# Substitutions in a minibinder against a *Clostridium paraputrificum* helix-turn-helix protein

The binder covers a surface of helices and adjoining loops in the C-terminal part of its target, a helix-turn-helix domain-containing protein from *Clostridium paraputrificum*. This surface mixes aliphatic and aromatic side chains with polar and charged ones.

Target sequence: MTQGEKLQKLIEDCFNGDRGECASILGISESTVSRIINGNNKPGRSVIAKIMNYCNENNIDFNKYLSF

Starting 78-residue binder: MSKKEEEMLRKRIIAIAELMLYGTDDEDDKIILEILKKLKEPIKSIKDKEKKEEYRKLLDYFIEEIEEELRRRKRRKQ

Here is the predicted structure of the unmutated complex.
Amino acid sequence: MTQGEKLQKLIEDCFNGDRGECASILGISESTVSRIINGNNKPGRSVIAKIMNYCNENNIDFNKYLSF
Amino acid sequence: MSKKEEEMLRKRIIAIAELMLYGTDDEDDKIILEILKKLKEPIKSIKDKEKKEEYRKLLDYFIEEIEEELRRRKRRKQ
């Protein structure tokens, strides 16, 4: 799976498909979420770190939602 | 690697990710880069091959991102 596919999976699994809620909870813009999902942008270290932090706080193995 | 050692490694990686959330200057980035490079060695001791590869790719990704950011800042200062 690509990183965009993994982010879409995170949104489906943890945010009931709501990109806006995912963006709000992770602390990133909704446009950044869309660009990553569409493959237009590679997630930067800040986005990766925010996903890892969310997973850790929720007792989720962050490797489930990250792909390199 | 024991389960305790693997958990300590995971916590160190998460702590580094948290540091990157709070903004970094060149000196912070150089310190983080050094730590990431040193973490490559203990990852080799992970017995689960899939998990080992995932951590290696994560470290490589962070290292490349920091190195690219340092290069970008250097160009802007010139």

Binder helix 1 lies against target R45, A49, K50, M52, N56 and F62. Helix 3 shares part of this patch and also reaches target K42, P43, I48, N63 and F68, while D29 in binder helix 2 forms a salt bridge with target R45.

All structures and outcomes described here are computed, and none has been measured in the laboratory. Each round makes a substitution in the incumbent, the best design so far, and compares the variant with it.

## Round 1: E54D

The E54D variant is predicted to bind on par with the incumbent. E54, in binder helix 3, rests against target N63, whereas the shorter aspartate keeps the charge but only grazes that residue. Close packing here appears to contribute little, and the starting design stays in place.

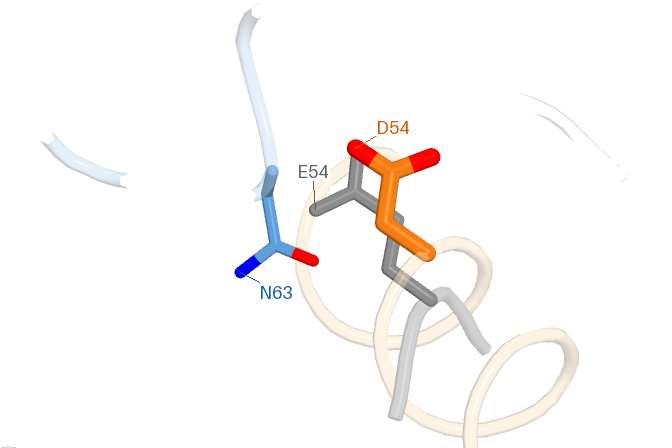
E54D beside target N63, with the old side chain in gray, the new one in orange and the target in blue. Dashes in these pictures mark polar contacts in a single prediction; the description keeps to bonds found in a majority of the models.

## Round 2: K57M

K57M is worth a look, because it is predicted to impair binding. The helix 3 lysine lies against target F68. Methionine could in principle offer similar nonpolar contact, but the variant has no reliable modelled pose. The lost charge may matter, although the contacts do not establish this.

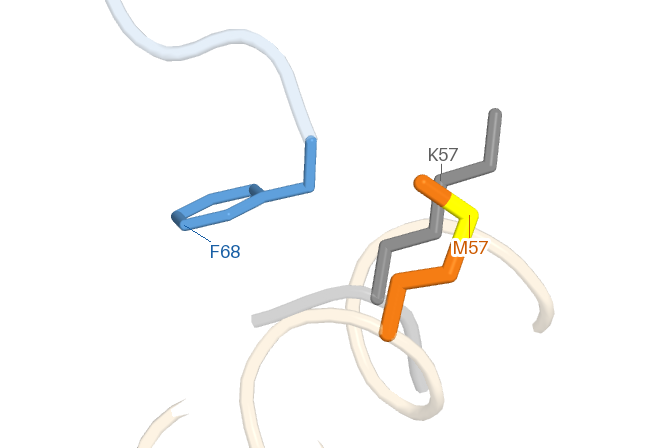
K57M with target F68.

## Round 3: L21H

L21H against the incumbent is a tie in predicted binding. The helix 1 leucine packs against target A49 and K50, while histidine instead forms a hydrogen bond with target S46. The polar contact plausibly offsets the lost packing. The substitution is not carried forward.

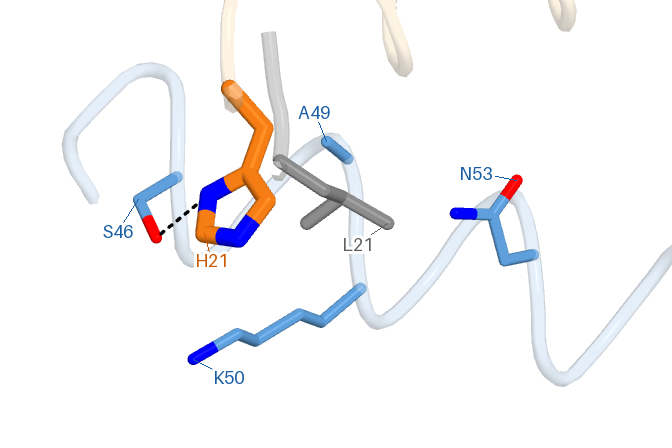
L21H with target S46, A49, K50 and N53.

## Round 4: L21F

The L21F variant is expected to bind more weakly than the incumbent. It cannot be placed with confidence, so the fate of the contacts with target A49 and K50 is unknown. Since histidine is tolerated, the difficulty may be a larger ring that offers no compensating hydrogen bond.

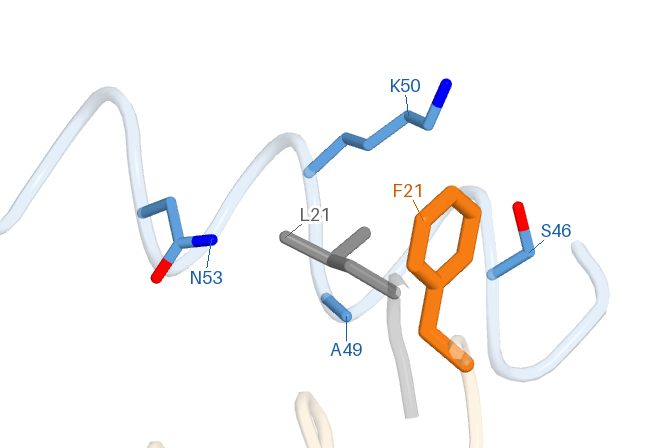
L21F with target S46, A49, K50 and N53.

## Round 5: L58W

L58W merits attention because it weakens modelled binding. L58, in binder helix 3, sits in a hydrophobic cluster formed by target M52, F62 and F68. The variant's pose is uncertain, but the fused rings of tryptophan may be too bulky for this space.

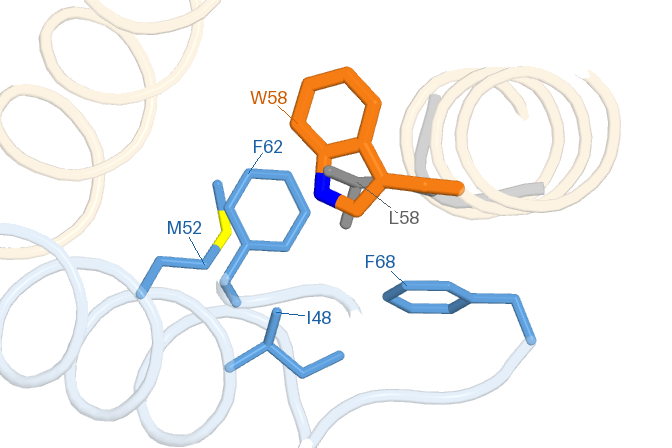
L58W with target I48, M52, F62 and F68.

## Round 6: R73W

Between R73W and the incumbent, the predicted advantage goes to the incumbent. R73, in binder helix 3, lies near the like charge of target R45, so removing it might seem helpful. The tryptophan variant has no dependable pose, however, and the contacts do not explain the loss.

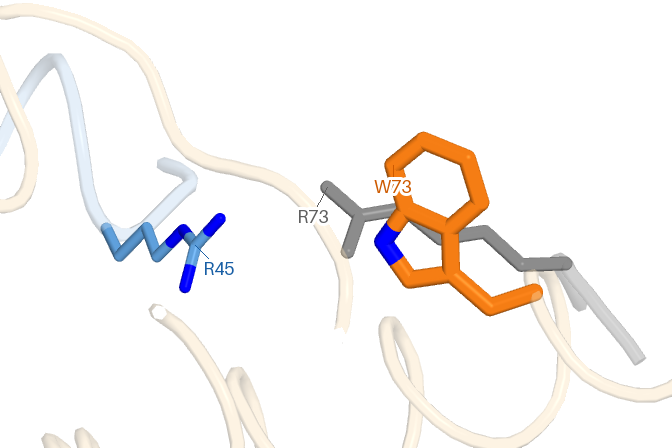
R73W near target R45, with the variant laid onto the earlier design's pose.

## Round 7: I14N

The I14N variant is predicted to bind less strongly than the incumbent. The helix 1 isoleucine packs against target N56 and F62, and no trustworthy arrangement emerges with asparagine. A polar amide is probably a poor partner for the aromatic ring, and asparagine is also less favorable in a helix.

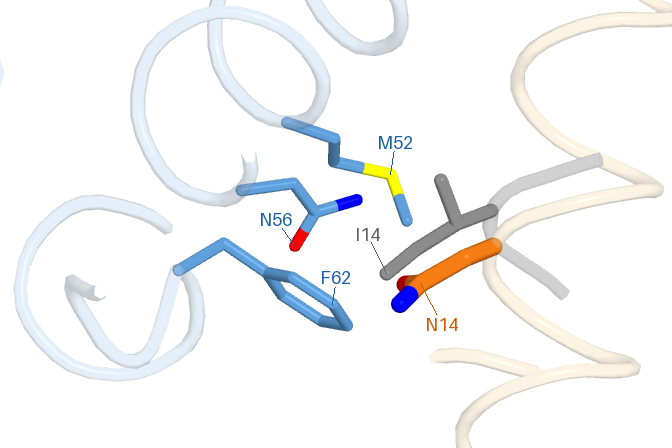
I14N with target M52, N56 and F62.

## Round 8: E69Q

E69Q is of interest because it lowers predicted binding. E69, in binder helix 3, forms a salt bridge with target R45. Glutamine has nearly the same shape without the charge, so although the variant's placement is unresolved, the result suggests that the charge itself matters.

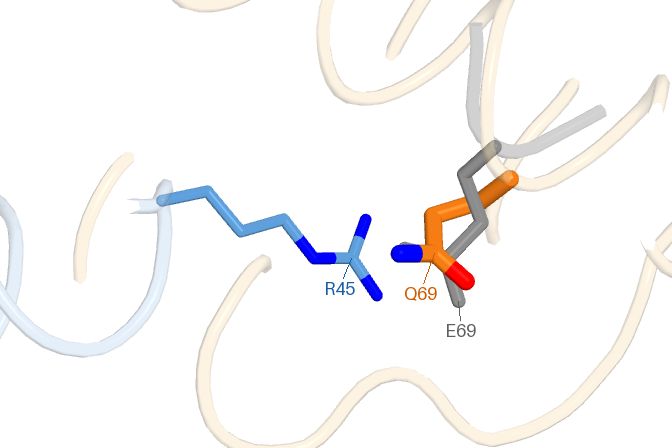
E69Q with target R45.

## Round 9: E69R

E69R against the incumbent comes out in the incumbent's favor for computed binding. A positive side chain replaces the acidic partner of target R45, and the complex is no longer well defined. Repulsion may contribute, but loss of the salt bridge would account for both substitutions at this position.

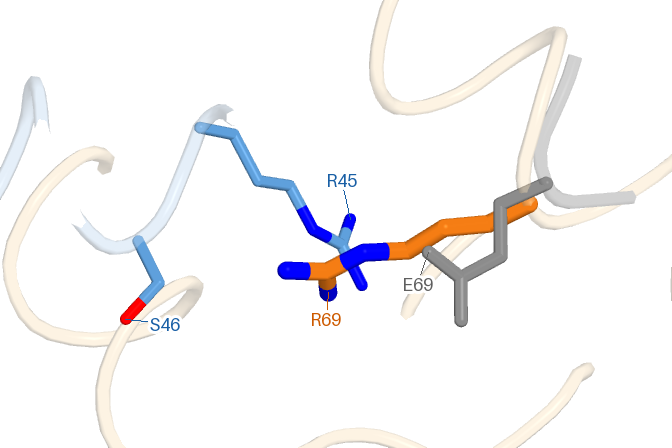
E69R near target R45 and S46, with the variant superimposed on the earlier design's pose.

## Round 10: E65K

The E65K variant is expected to show weaker binding than the incumbent. The helix 3 glutamate lies against target R45 without forming a salt bridge. The lysine variant cannot be reliably positioned, but a positive charge beside that arginine is likely to be unfavorable.

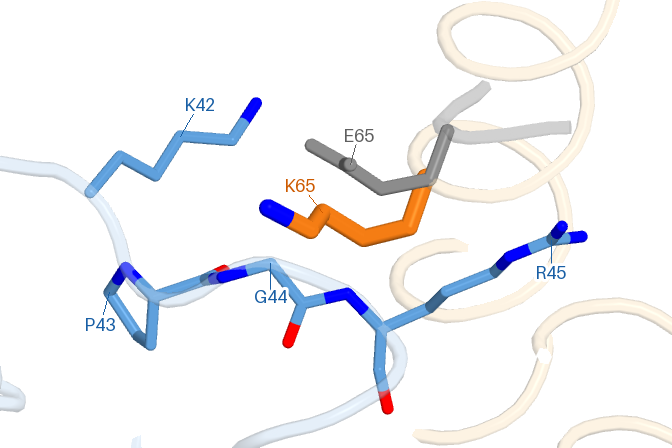
E65K near target K42, P43, G44 and R45, with the variant laid onto the earlier design's pose.

## Round 11: F62M

F62M is worth a look, because it is predicted to improve binding. The binder's F62, in helix 3, packs against target R45, I48 and M52, whereas methionine only brushes target M52.

Elsewhere, binder R10 gains packing and a salt bridge with target D61, and binder E6 comes near that same negative charge. Binder A17, L21 and E54 lose their packing against target M52, K50 and N63, respectively. The reduced local contact does not explain the gain, though a flexible side chain may let the helices settle differently. The F62M variant becomes the incumbent.

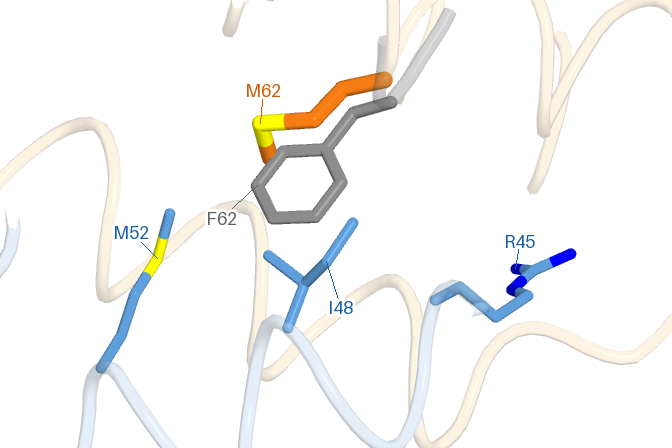
Binder substitution F62M with target R45, I48 and M52.

## Round 12: L21P

Between L21P and the new incumbent, the incumbent has a large predicted advantage. Binder L21 now touches target S46 and A49, and the proline variant has no credible pose. Proline lacks the backbone amide hydrogen used in helical bonding, so it probably distorts helix 1 as well as removing the leucine's packing.

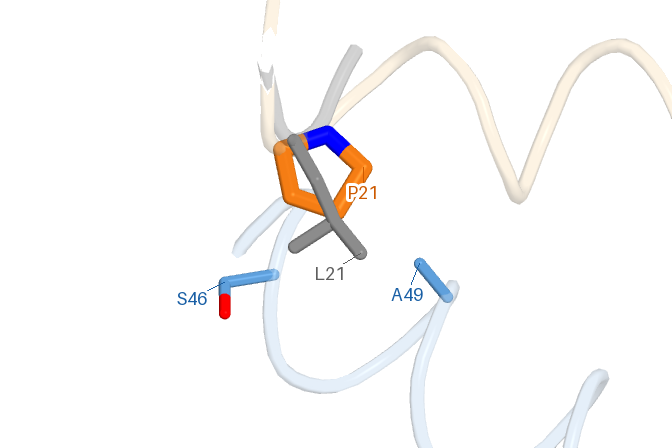
L21P with target S46 and A49.

## Round 13: E50R

The E50R variant is predicted to bind more weakly than the incumbent. E50, in binder helix 3, has no persistent contact with the target, and the variant's placement is uncertain. Contacts therefore offer no explanation, although the charge reversal could act within the binder.

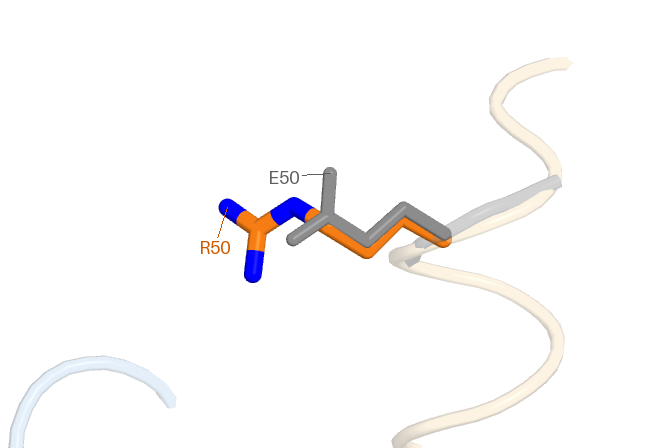
E50R, with no target residue close enough to be drawn.

## Round 14: R10L

R10L deserves notice because it sharply impairs modelled binding. In the incumbent, this helix 1 arginine lies against target D61 and F62 and forms a salt bridge with the former. The variant yields no reliable complex. Leucine presumably lacks the reach and polar tip that suit this part of the surface.

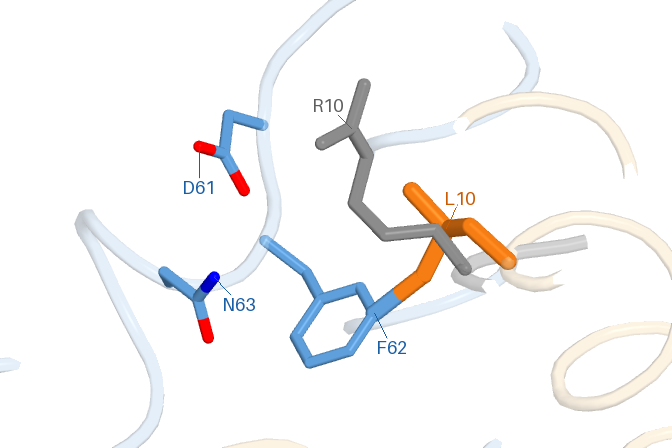
R10L with target D61, F62 and N63.

## Round 15: M20I

M20I against the incumbent leaves the predicted advantage with the incumbent. M20, in binder helix 1, has both packing and a backbone hydrogen bond with target R45. Isoleucine touches target R45 and A49 but lacks that bond.

Binder A17 regains target M52, and binder L21 exchanges target S46 for K50 and N53. Binder R10 stops packing against target D61, and binder E6 moves away from that aspartate. The added contacts bring no net benefit, perhaps because a β-branched residue suits this helical position less well.

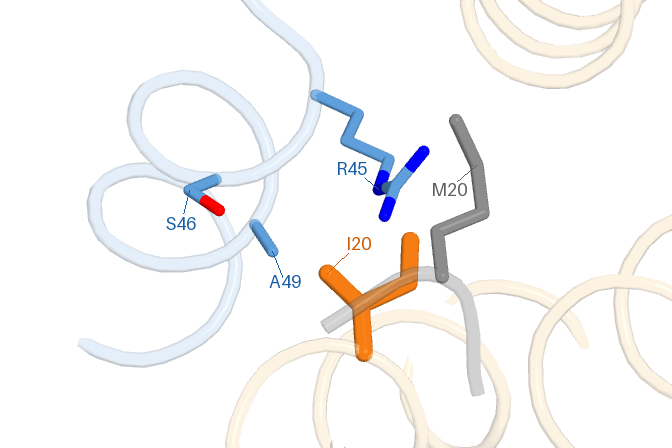
M20I with target R45, S46 and A49.

## Round 16: E54T

The E54T variant is expected to bind far more weakly than the incumbent. Binder E54 now only skims target K6 and N63, too little to explain the drop, and the variant's pose is unresolved. Aspartate is tolerated in the starting design, which points to the lost charge or threonine's branching as possible causes.

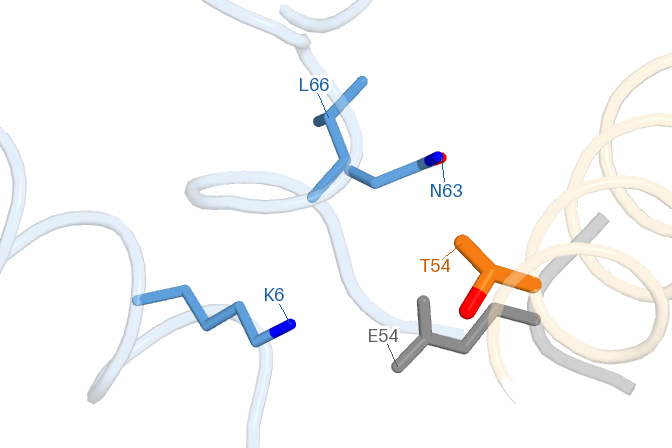
E54T with target K6, N63 and L66.

## Round 17: M20W

M20W is of interest because it reduces computed binding. Tryptophan keeps both the packing and the backbone hydrogen bond with target R45, so the contacts leave the loss unexplained. Taken with M20I, the result suggests a preference for methionine's slender, flexible chain.

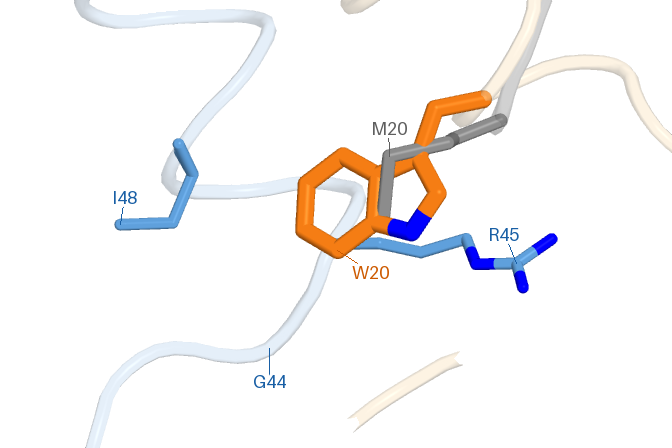
M20W with target G44, R45 and I48.

## Round 18: L58F

Between L58F and the incumbent, the variant has a large predicted advantage. Phenylalanine meets the same target residues as leucine: M52, F62 and F68. Its single ring may fill this aromatic cluster more fully without the bulk of tryptophan, although L58W was assessed before F62M was present.

Binder A17 gains packing against target M52, and binder M20 against target I48 and A49. Binder E6 no longer sits near target D61, and binder R10 loses its packing and salt bridge there, so that bridge appears dispensable. The variant becomes the incumbent.

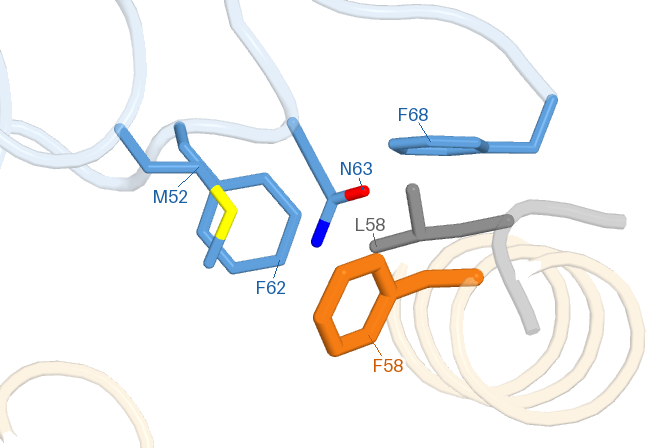
L58F with target M52, F62, N63 and F68.

## Round 19: K57G

The K57G variant is predicted to bind far more weakly than the incumbent. Glycine removes the side chain that lies against target F68, and the binder can no longer be placed with confidence. As with K57M, the charge is lost, and glycine may also loosen helix 3 next to binder F58.

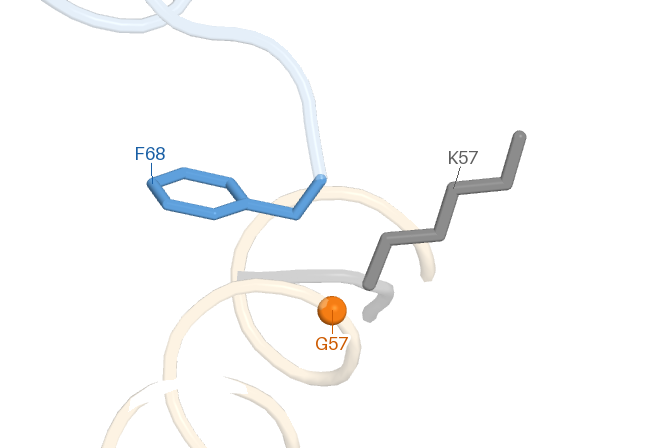
K57G with target F68.

## The resulting design

The best design carries F62M and L58F and is predicted to bind far better than the starting design.

Final sequence: MSKKEEEMLRKRIIAIAELMLYGTDDEDDKIILEILKKLKEPIKSIKDKEKKEEYRKFLDYMIEEIEEELRRRKRRKQ

Its interface is modelled with confidence. Binder F58 sits among target M52, F62 and F68, and binder M62 now contacts target I48. Binder R10 forms a hydrogen bond with target N59, while target D61 takes a salt bridge from binder K51 and a hydrogen bond from binder Y55.

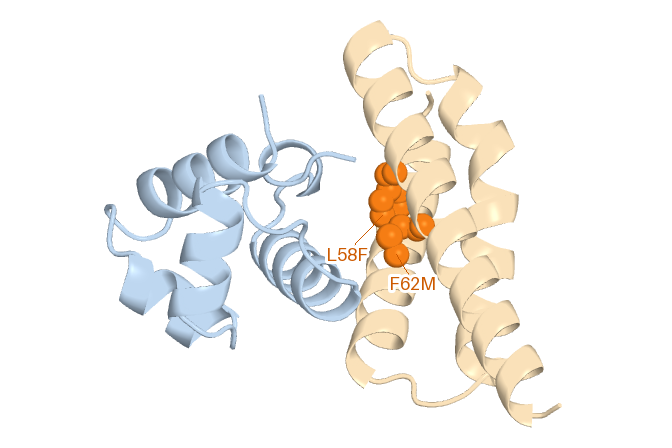
The final complex, with the target in pale blue, the binder in pale orange and the substituted side chains F58 and M62 as orange spheres.

## What this target wants from a binder

The predictions favor a well-fitted hydrophobic center over target I48, M52, F62 and F68, with phenylalanine at binder position 58 and flexible methionine at 62. Binder Y55, K57 and Y61 flank the target's aromatic rings. On binder helix 1, the predictions favor nonpolar isoleucine at 14, methionine at 20 and leucine at 21, where histidine is also tolerated in the starting design.

Around this center, they favor acidic side chains near target R45. Binder E69 and the untested D29 form salt bridges with it, and glutamate is preferred to lysine at binder position 65. They also favor keeping the binder's long, polar R10 and an acidic residue at 54.

The changes to avoid in the binder are positive charge at 65 or 69, tryptophan at 20 or 58, phenylalanine at 21, β-branched residues at 20 or 54, and proline or glycine within the contacting helices. Binder E50 and R73 show that a residue with no evident favorable contact can still be costly to replace in the models.